The target is a DUF771 domain-containing protein from Staphylococcaceae.

Target sequence: MQKLTATIPIPENYVMITKVEYEELQKNTLLGKYLTLQGLVELTGKSKPWLDEKLLSHPRRMKDIESFTHFPQSRGDKWAFKEKEMRDYLDKNFLDILRG

Starting nanobody, numbered sequentially along the chain: QWQLVESGGGLVQAGGSLRLSCTASGFTFSDYYMGWYRQTAGNEREWVAFIWRYHSTKYADSVKGRFTISRDNAKNTVYLQMNSLKPEDTAVYYCAAWDFDDGDKDWYWGQGTPVTVSS

The predicted pose of the binder on its target:
């Protein structure tokens, strides 16, 4: 089997952006978005019971996230997290959270 | 079948104290968030306090500094210590339980215990 390599010029209606520029665009589209509890499971790869123990019900960490977290207050009410703020918090603190 | 039973309500003078208790059965108490709500005639139930599985607490602004929620998992019981009571605290107080699992569970409710605070 033979592999072919070709250089394709960028068509007139397209632009090339760096990976850094692409990441900045994605970051800006997260402003004002909210995560659900299931979204937090998907983001962290951790189970709901784990997230409850280590983050949501944790005495210190619950206070850390309080300003960008909505906890359920009535039947049918759902967890919600400001996505950018939660991602920033996890980026800074995830190793400490893993330790307990 | 699950059950929540409140007790400790009654008549008390303004400035007094009461301790409410809520005893649970029929579910694994330590797995549940617990809370207290109150309701006056003609109004929706008002949140008062929550206690998480690992003893974190939150309070409504109207009771902060006067009320304390606590739990004893060995007795399947949540408490509400109410100090410096005001006539505005007059209501039926309800115990509630729910698990942390988003969107799947009904909240469990007790039948309520009346509290009257006289001037």

All structures here are computed, and each outcome reflects a prediction about the interface rather than a measured affinity.

## Design 1: K58->V and W107->F

The starting nanobody has no reliable pose on the target, so neither its CDR2 residue K58 nor its CDR3 residue W107 has contacts to describe. Mutating them to valine and phenylalanine, respectively, is predicted to be damaging. The mutant cannot be placed reliably either, which leaves the result without a structural explanation. The start remains the reference, meaning the best design so far, on which new mutations are made.

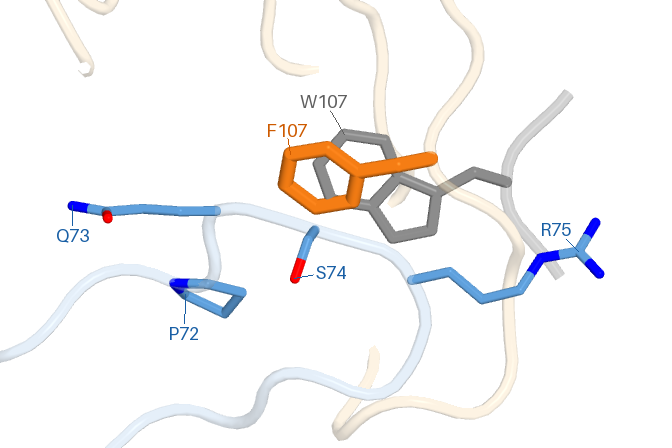
Binder mutation W107->F, with the old side chain in gray, the new one in orange, and target P72, Q73, S74 and R75 in blue. The close-ups each come from a single predicted structure, whose polar contacts are dashed; the text follows the consensus of the predictions, so the two can differ.

## Design 2: W52->Y and G103->E

Binder W52 in CDR2 becomes a smaller aromatic, and G103 in CDR3 gains an acidic side chain. Neither has defined contacts beforehand. The pair is predicted to be advantageous and becomes the reference.

A credible pose now appears. Binder Y52 lies against target S57, M62, F71 and W79 and hydrogen bonds to the P72 backbone. Binder E103 rests on target L37 and K78 and hydrogen bonds to the W79 backbone. Both combine packing with a polar anchor, which may help fix the orientation, but their contributions cannot be separated.

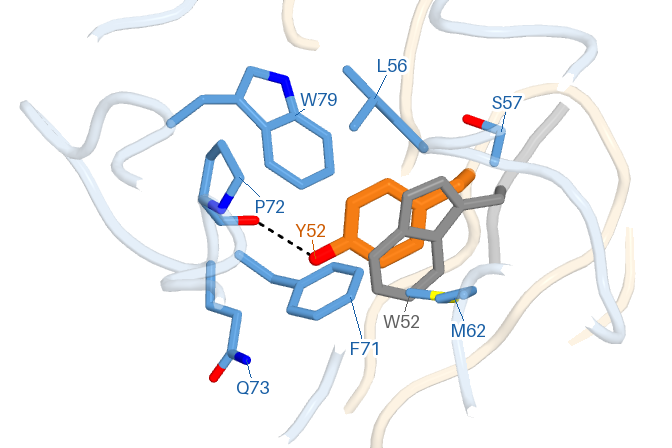
Binder W52->Y among target residues including S57, M62, F71, P72 and W79.

## Design 3: K58->V

In the reference, binder K58 lies along target M62 and F71 and forms a salt bridge with E66. Valine here is predicted to be strongly damaging, and the nanobody no longer has a dependable pose. Lysine probably suits this site because its long hydrocarbon stem covers nonpolar residues while its charged tip reaches the glutamate. Valine has neither the reach nor the charge.

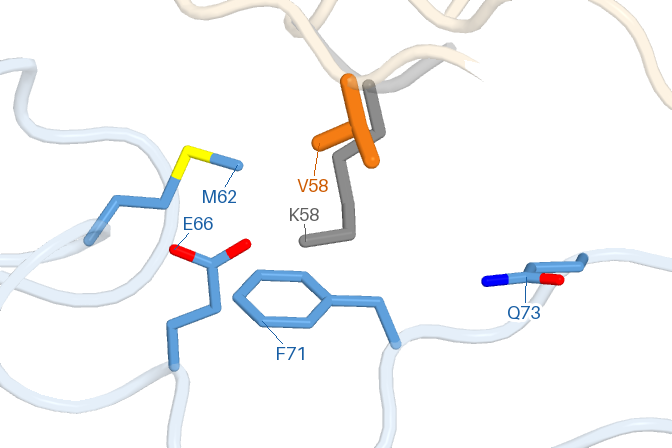
Binder K58->V beside target M62, E66, F71 and Q73.

## Design 4: Y33->N and Y52->M

Binder Y33 in CDR1 packs against and hydrogen bonds to target D52 and W79, while binder Y52 covers the patch around target F71 and W79. Replacing both is predicted to be damaging. No trustworthy pose remains, plausibly because two rings that meet target W79 disappear together.

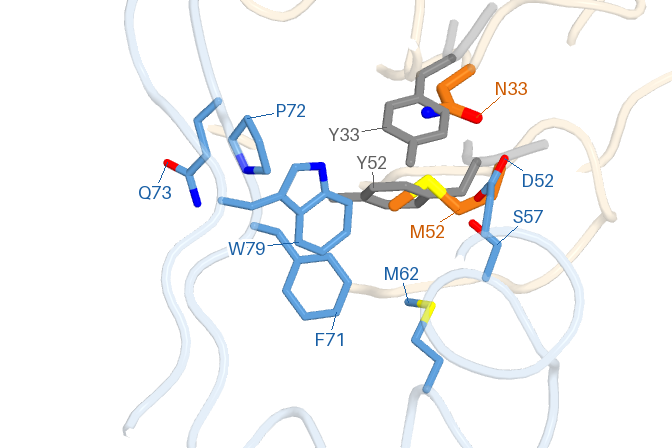
Binder Y33->N and Y52->M with target residues including D52, S57, F71 and W79.

## Design 5: S56->A and W98->Q

Binder S56 in CDR2 hydrogen bonds to the backbone of target S57 and H58 and sits against S57 and M62. Binder W98 in CDR3 contacts target P72. These mutations are predicted to be strongly advantageous, and both are carried forward.

Binder A56 keeps the packing and makes a backbone-to-backbone hydrogen bond with target S57, to which binder R53 also gains a backbone hydrogen bond. Binder Q98 still meets target P72. Alanine may let CDR2 settle better against the target, or removing the bulky tryptophan may ease the fit of CDR3. Neither mutation is tested alone.

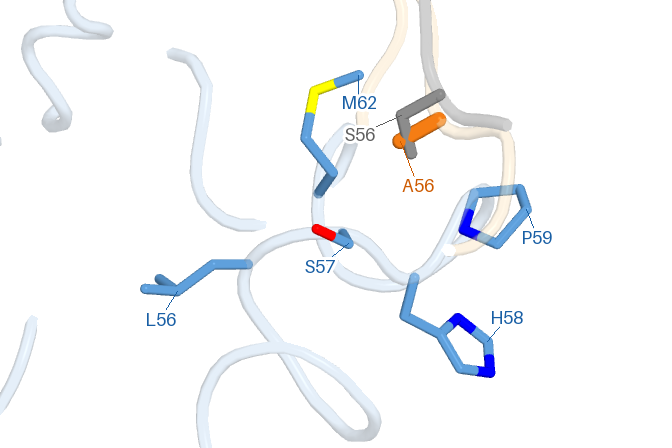
Binder S56->A near target L56, S57, H58, P59 and M62.

## Design 6: F50->L

Binder F50 in CDR2 only grazes target P72. Leucine in its place is predicted to be advantageous, giving a new reference.

Binder L50 makes only light contact with target P72 and Q73. Elsewhere, binder E103 gains packing against target W79, and binder D101 loses a backbone hydrogen bond to target K48. The benefit may therefore be indirect, with a smaller side chain allowing its neighbors to adjust.

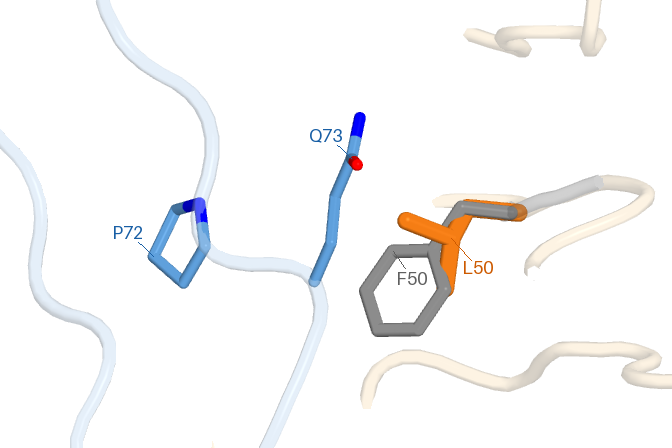
Binder F50->L next to target P72 and Q73.

## Design 7: Y33->N and Y52->M

This pair returns on the updated reference, where binder Y33 hydrogen bonds to target D52 and contacts D52 and W79, and binder Y52 meets target S57, F71 and W79. The change is predicted to be strongly damaging.

Binder M52 retains those packing partners and adds target L56, but N33 only brushes target S57 and W79. Binder R53 also loses its backbone bond to target S57. The contacts suggest that the short asparagine is the larger problem, although methionine may contribute.

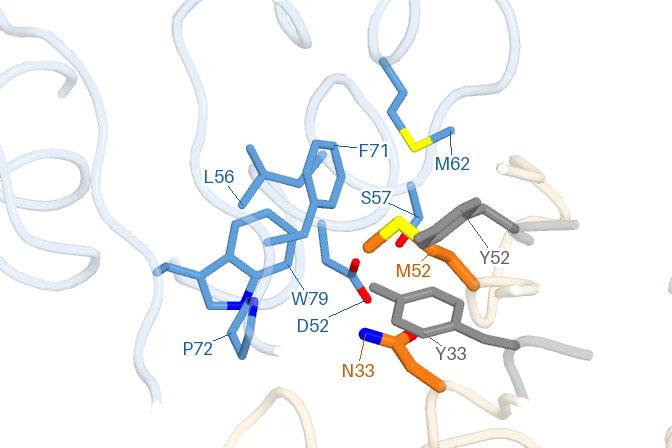
Binder Y33->N and Y52->M with target residues including D52, L56, S57, F71 and W79.

## Design 8: Y33->T and Y54->H

Threonine replaces binder Y33, the partner of target D52 and W79, and histidine replaces Y54 in CDR2, which rests on target E53 and S57. The predicted effect is strongly damaging.

Binder H54 keeps both contacts and adds target D52, whereas T33 makes no lasting contact. The backbone bond from binder R53 to target S57 is lost again. Threonine is probably too short to stand in for tyrosine, though an effect of histidine cannot be excluded.

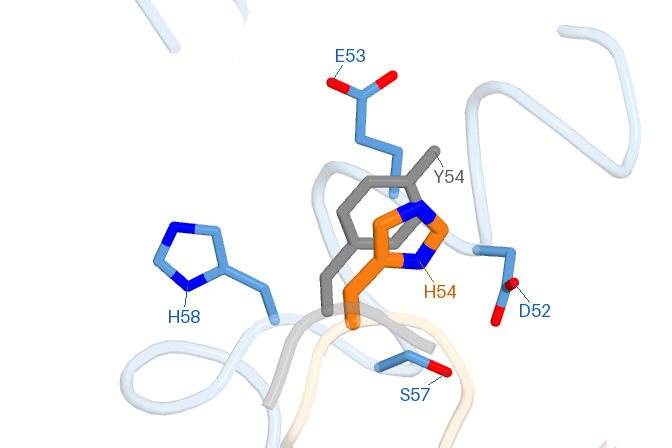
Binder Y54->H beside target D52, E53, S57 and H58.

## Design 9: Y52->M and A56->Y

Binder Y52 covers target S57, F71 and W79, while binder A56 tucks against target S57 and M62 and bonds to the S57 backbone. Together, the mutations are predicted to be highly damaging.

Binder M52 misses target F71. Binder Y56 reaches target P59 and M62 and hydrogen bonds to E66, but gives up the S57 bond. The backbone bond between binder T57 and target K63 also goes. A large ring at position 56 may push CDR2 out of its close fit.

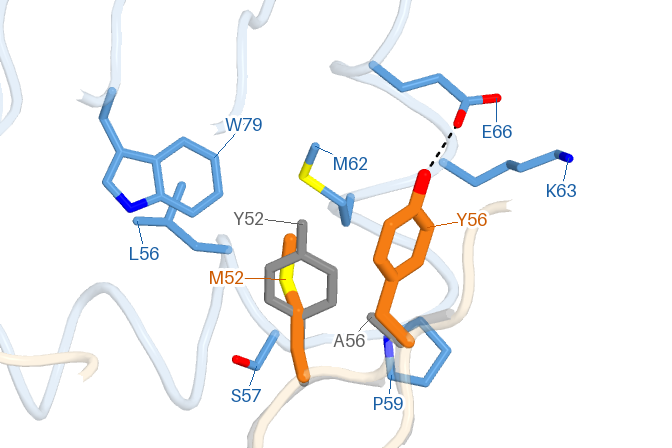
Binder A56->Y and Y52->M with target residues including S57, P59, M62, E66 and W79.

## Design 10: W107->T

Binder W107 spans target loop residues P72, Q73 and S74. On its own, the mutation to threonine is predicted to be strongly damaging.

Binder T107 has no persistent contact, and binder Y33 loses its hold on target D52 and W79. Binder F100 now meets target P72 and Q73. Such widespread changes suggest that the broad tryptophan ring helps orient the whole nanobody.

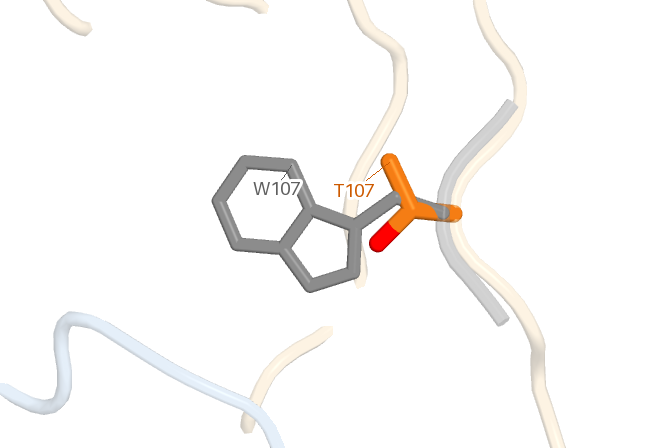
Binder W107->T, with the old binder laid onto the new pose and no target residue close enough to draw.

## Design 11: K58->N and D101->Y

Binder K58 pairs with target E66 and lies across M62 and F71, while binder D101 in CDR3 just skims target K48. This combination is predicted to be severely damaging.

Binder N58 still contacts target M62 and F71 but has no salt bridge, and Y101 packs against target K48 and P49. The missing charge pair is a likely cause, and the added aromatic contact evidently does not rescue the design.

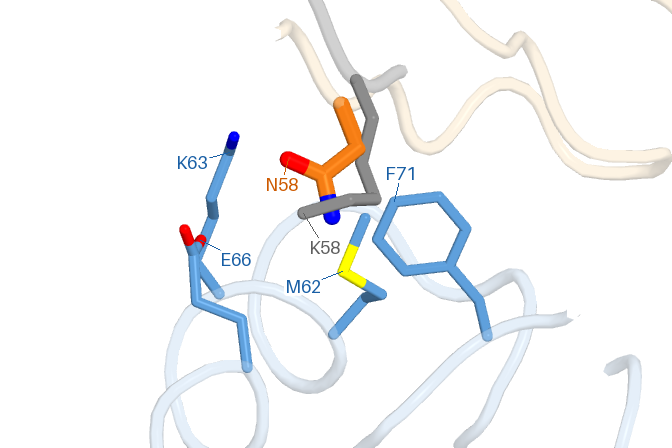
Binder K58->N near target M62, K63, E66 and F71.

## Design 12: R53->N and D104->W

Binder R53 forms a salt bridge with target D52 and a backbone hydrogen bond to S57. Binder D104 forms a salt bridge with target K78. Exchanging both for neutral residues is predicted to be strongly damaging, and the pose becomes uncertain. Losing two charge pairs could explain this, as could the bulk of the new tryptophan.

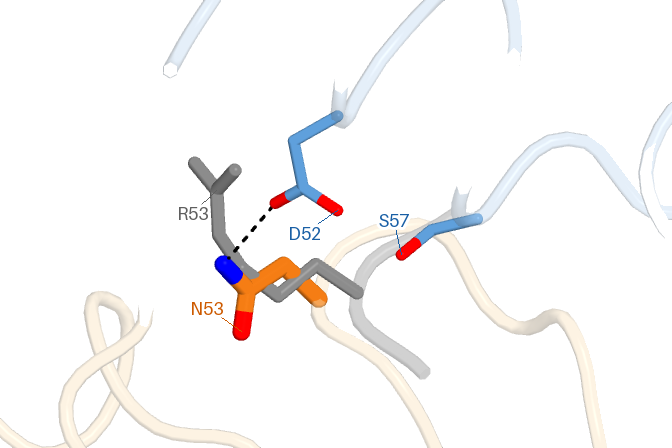
Binder R53->N with target D52 and S57.

## Design 13: Y33->N and T57->I

Here binder Y33, which contacts target D52 and W79, changes along with binder T57, which makes a backbone hydrogen bond to target K63. The result is predicted to be highly damaging.

Binder I57 preserves that bond, but N33 hardly reaches target S57, and binder R53 loses its backbone bond there. With binder Y52 left intact this time, the evidence grows that Y33 matters in its own right.

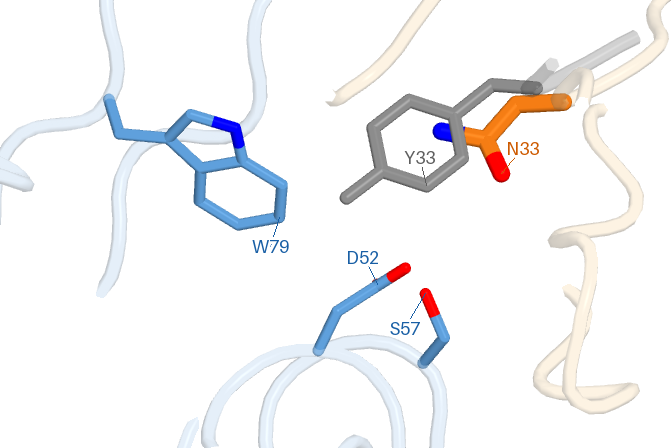
Binder Y33->N beside target D52, S57 and W79.

## Design 14: K58->S and D101->N

Serine replaces binder K58, the partner of target M62, E66 and F71, and asparagine replaces D101 at the edge of target K48. The two are predicted to be strongly damaging.

Binder S58 hydrogen bonds to target E66 but loses the packing, while N101 only grazes target K48 and P49. A neutral hydrogen bond seems a poor substitute for lysine's combination of charge and nonpolar surface.

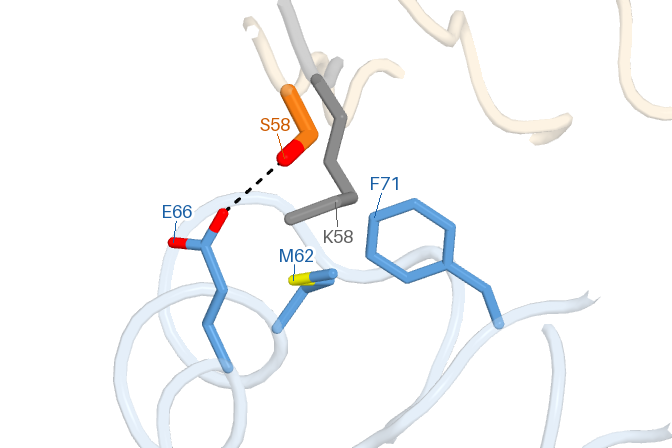
Binder K58->S with target M62, E66 and F71.

## Design 15: Y52->R and E103->D

Binder Y52 rests on target S57, F71 and W79. Binder E103 contacts target L37, K78 and W79 and bonds to the W79 backbone. Mutating both is predicted to be severely damaging.

Binder R52 bonds to the target L56 backbone and meets S57 and M62, leaving the two aromatics. Binder D103 trades the glutamate's contacts for a salt bridge with target K48, and binder R53 and A56 both lose their backbone bonds to target S57. Arginine probably suits the aromatic patch poorly, and aspartate may be too short to reach target W79.

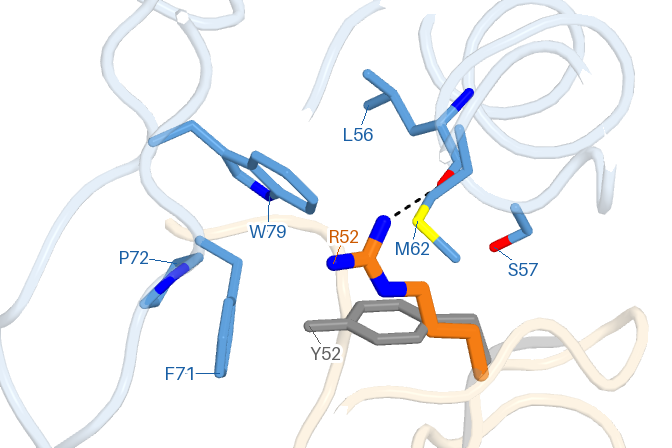
Binder Y52->R among target residues including L56, S57, M62, F71 and W79.

## Design 16: L50->F and W107->F

Binder L50 lightly touches target P72 and Q73, and binder W107 covers target P72 through S74. Phenylalanine at both positions is predicted to be strongly damaging.

Binder F50 meets target Q73, while F107 contacts target Q73, S74 and R75 but misses P72. Binder E103 loses its packing against target W79. Undoing design 6 probably explains part of the drop, and the smaller ring at position 107 may explain the rest.

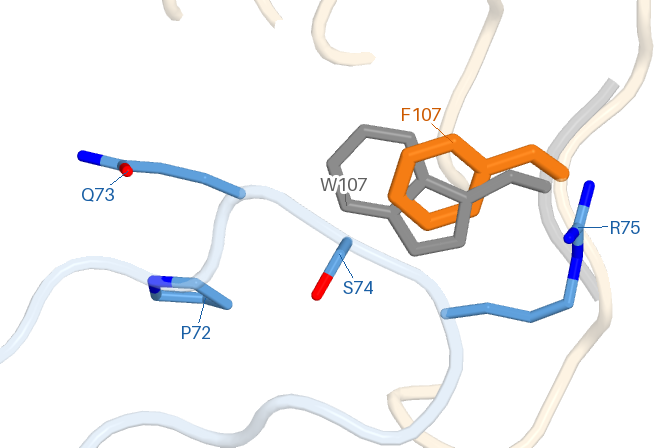
Binder W107->F along target P72, Q73, S74 and R75.

## Design 17: K58->L and D104->Y

Binder K58 and D104 form salt bridges with target E66 and K78, respectively, and the lysine also lies on target M62 and F71. Their replacement is predicted to be highly damaging.

Binder L58 touches target E66 and F71, Y104 finds no stable partner, and both CDR2 backbone bonds to target S57 disappear. Hydrophobic bulk apparently cannot replace the matched charges, though the share of each mutation is unknown.

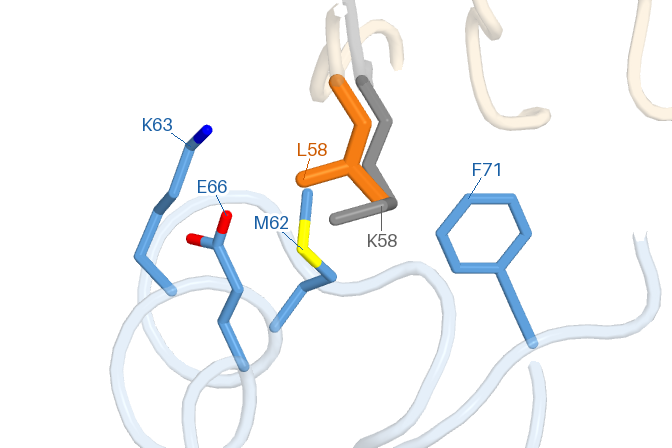
Binder K58->L next to target M62, K63, E66 and F71.

## Design 18: H55->V and W107->S

Binder H55 in CDR2 has only glancing contact with target S57 and P59, while binder W107 lies on the target loop at P72 to S74. This design is predicted to be strongly damaging, and it yields no reliable pose. Given design 10, losing the tryptophan is probably sufficient, so little can be concluded about valine.

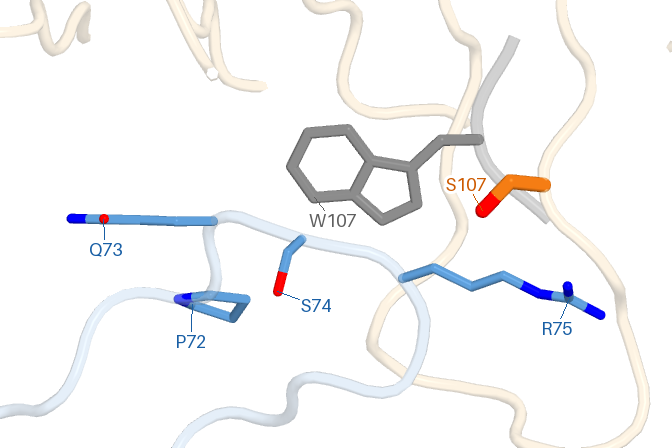
Binder W107->S with target P72, Q73, S74 and R75.

## Design 19: D104->Y and D106->K

Binder D104 pairs with target K78, and binder D106 sits at the fringe of target R75. Replacing these CDR3 acids is predicted to be severely damaging.

Neither new residue holds a contact. Binder E103 also loses its packing on target L37 and K78 and its bond to W79, although binder D101 gains a salt bridge with target K48. A less negative CDR3 is plausibly a poorer match for the basic target residues R75 and K78.

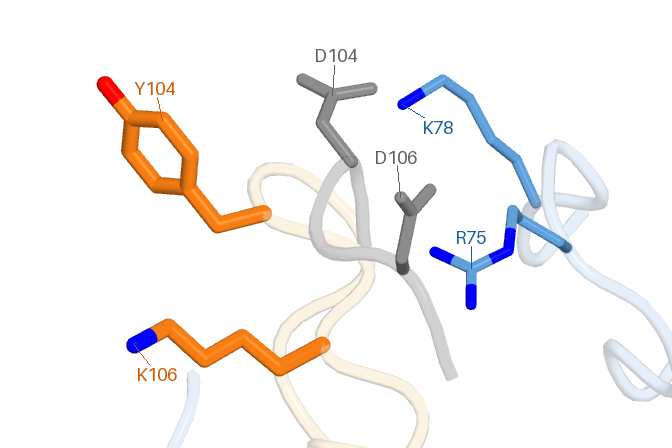
Binder D104->Y and D106->K near target R75 and K78.

## What the predictions favor

Design 6 is the best of the series, carrying F50->L, W52->Y, S56->A, W98->Q and G103->E. It ranks far above the start, and its interface is predicted with confidence.

Final sequence: QWQLVESGGGLVQAGGSLRLSCTASGFTFSDYYMGWYRQTAGNEREWVALIYRYHATKYADSVKGRFTISRDNAKNTVYLQMNSLKPEDTAVYYCAAQDFDDEDKDWYWGQGTPVTVSS

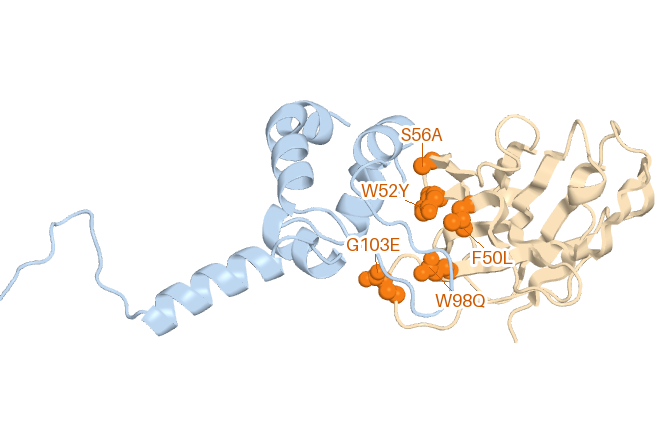
The whole final complex, with the target in pale blue, the binder in pale orange and the side chains that differ from the start as orange spheres.

The predictions favor aromatics at three binder positions: Y33 against target D52 and W79, Y52 against target F71 and W79, and W107 across target P72 to S74. They also favor matched charges, with binder K58, R53 and D104 facing target E66, D52 and K78, respectively. Single mutations directly support K58 and W107, while the evidence for the others comes from paired changes.

Around these, the preferred binder has a small residue at 56, where the CDR2 backbone meets target S57, leucine rather than phenylalanine at 50, and a glutamate at 103 that reaches the target W79 backbone. Binder Y54, T57 and F100 add modelled contacts, as do framework residues Y37 and W47 at target Q73, but their individual importance is untested.

The changes to avoid are shrinking the aromatic anchors, neutralizing the salt bridges, crowding position 56 and making CDR3 less acidic. Many lower-ranked designs gain new contacts, so the predictions favor preserving this arrangement of rings, charges and backbone hydrogen bonds over simply touching more of the target.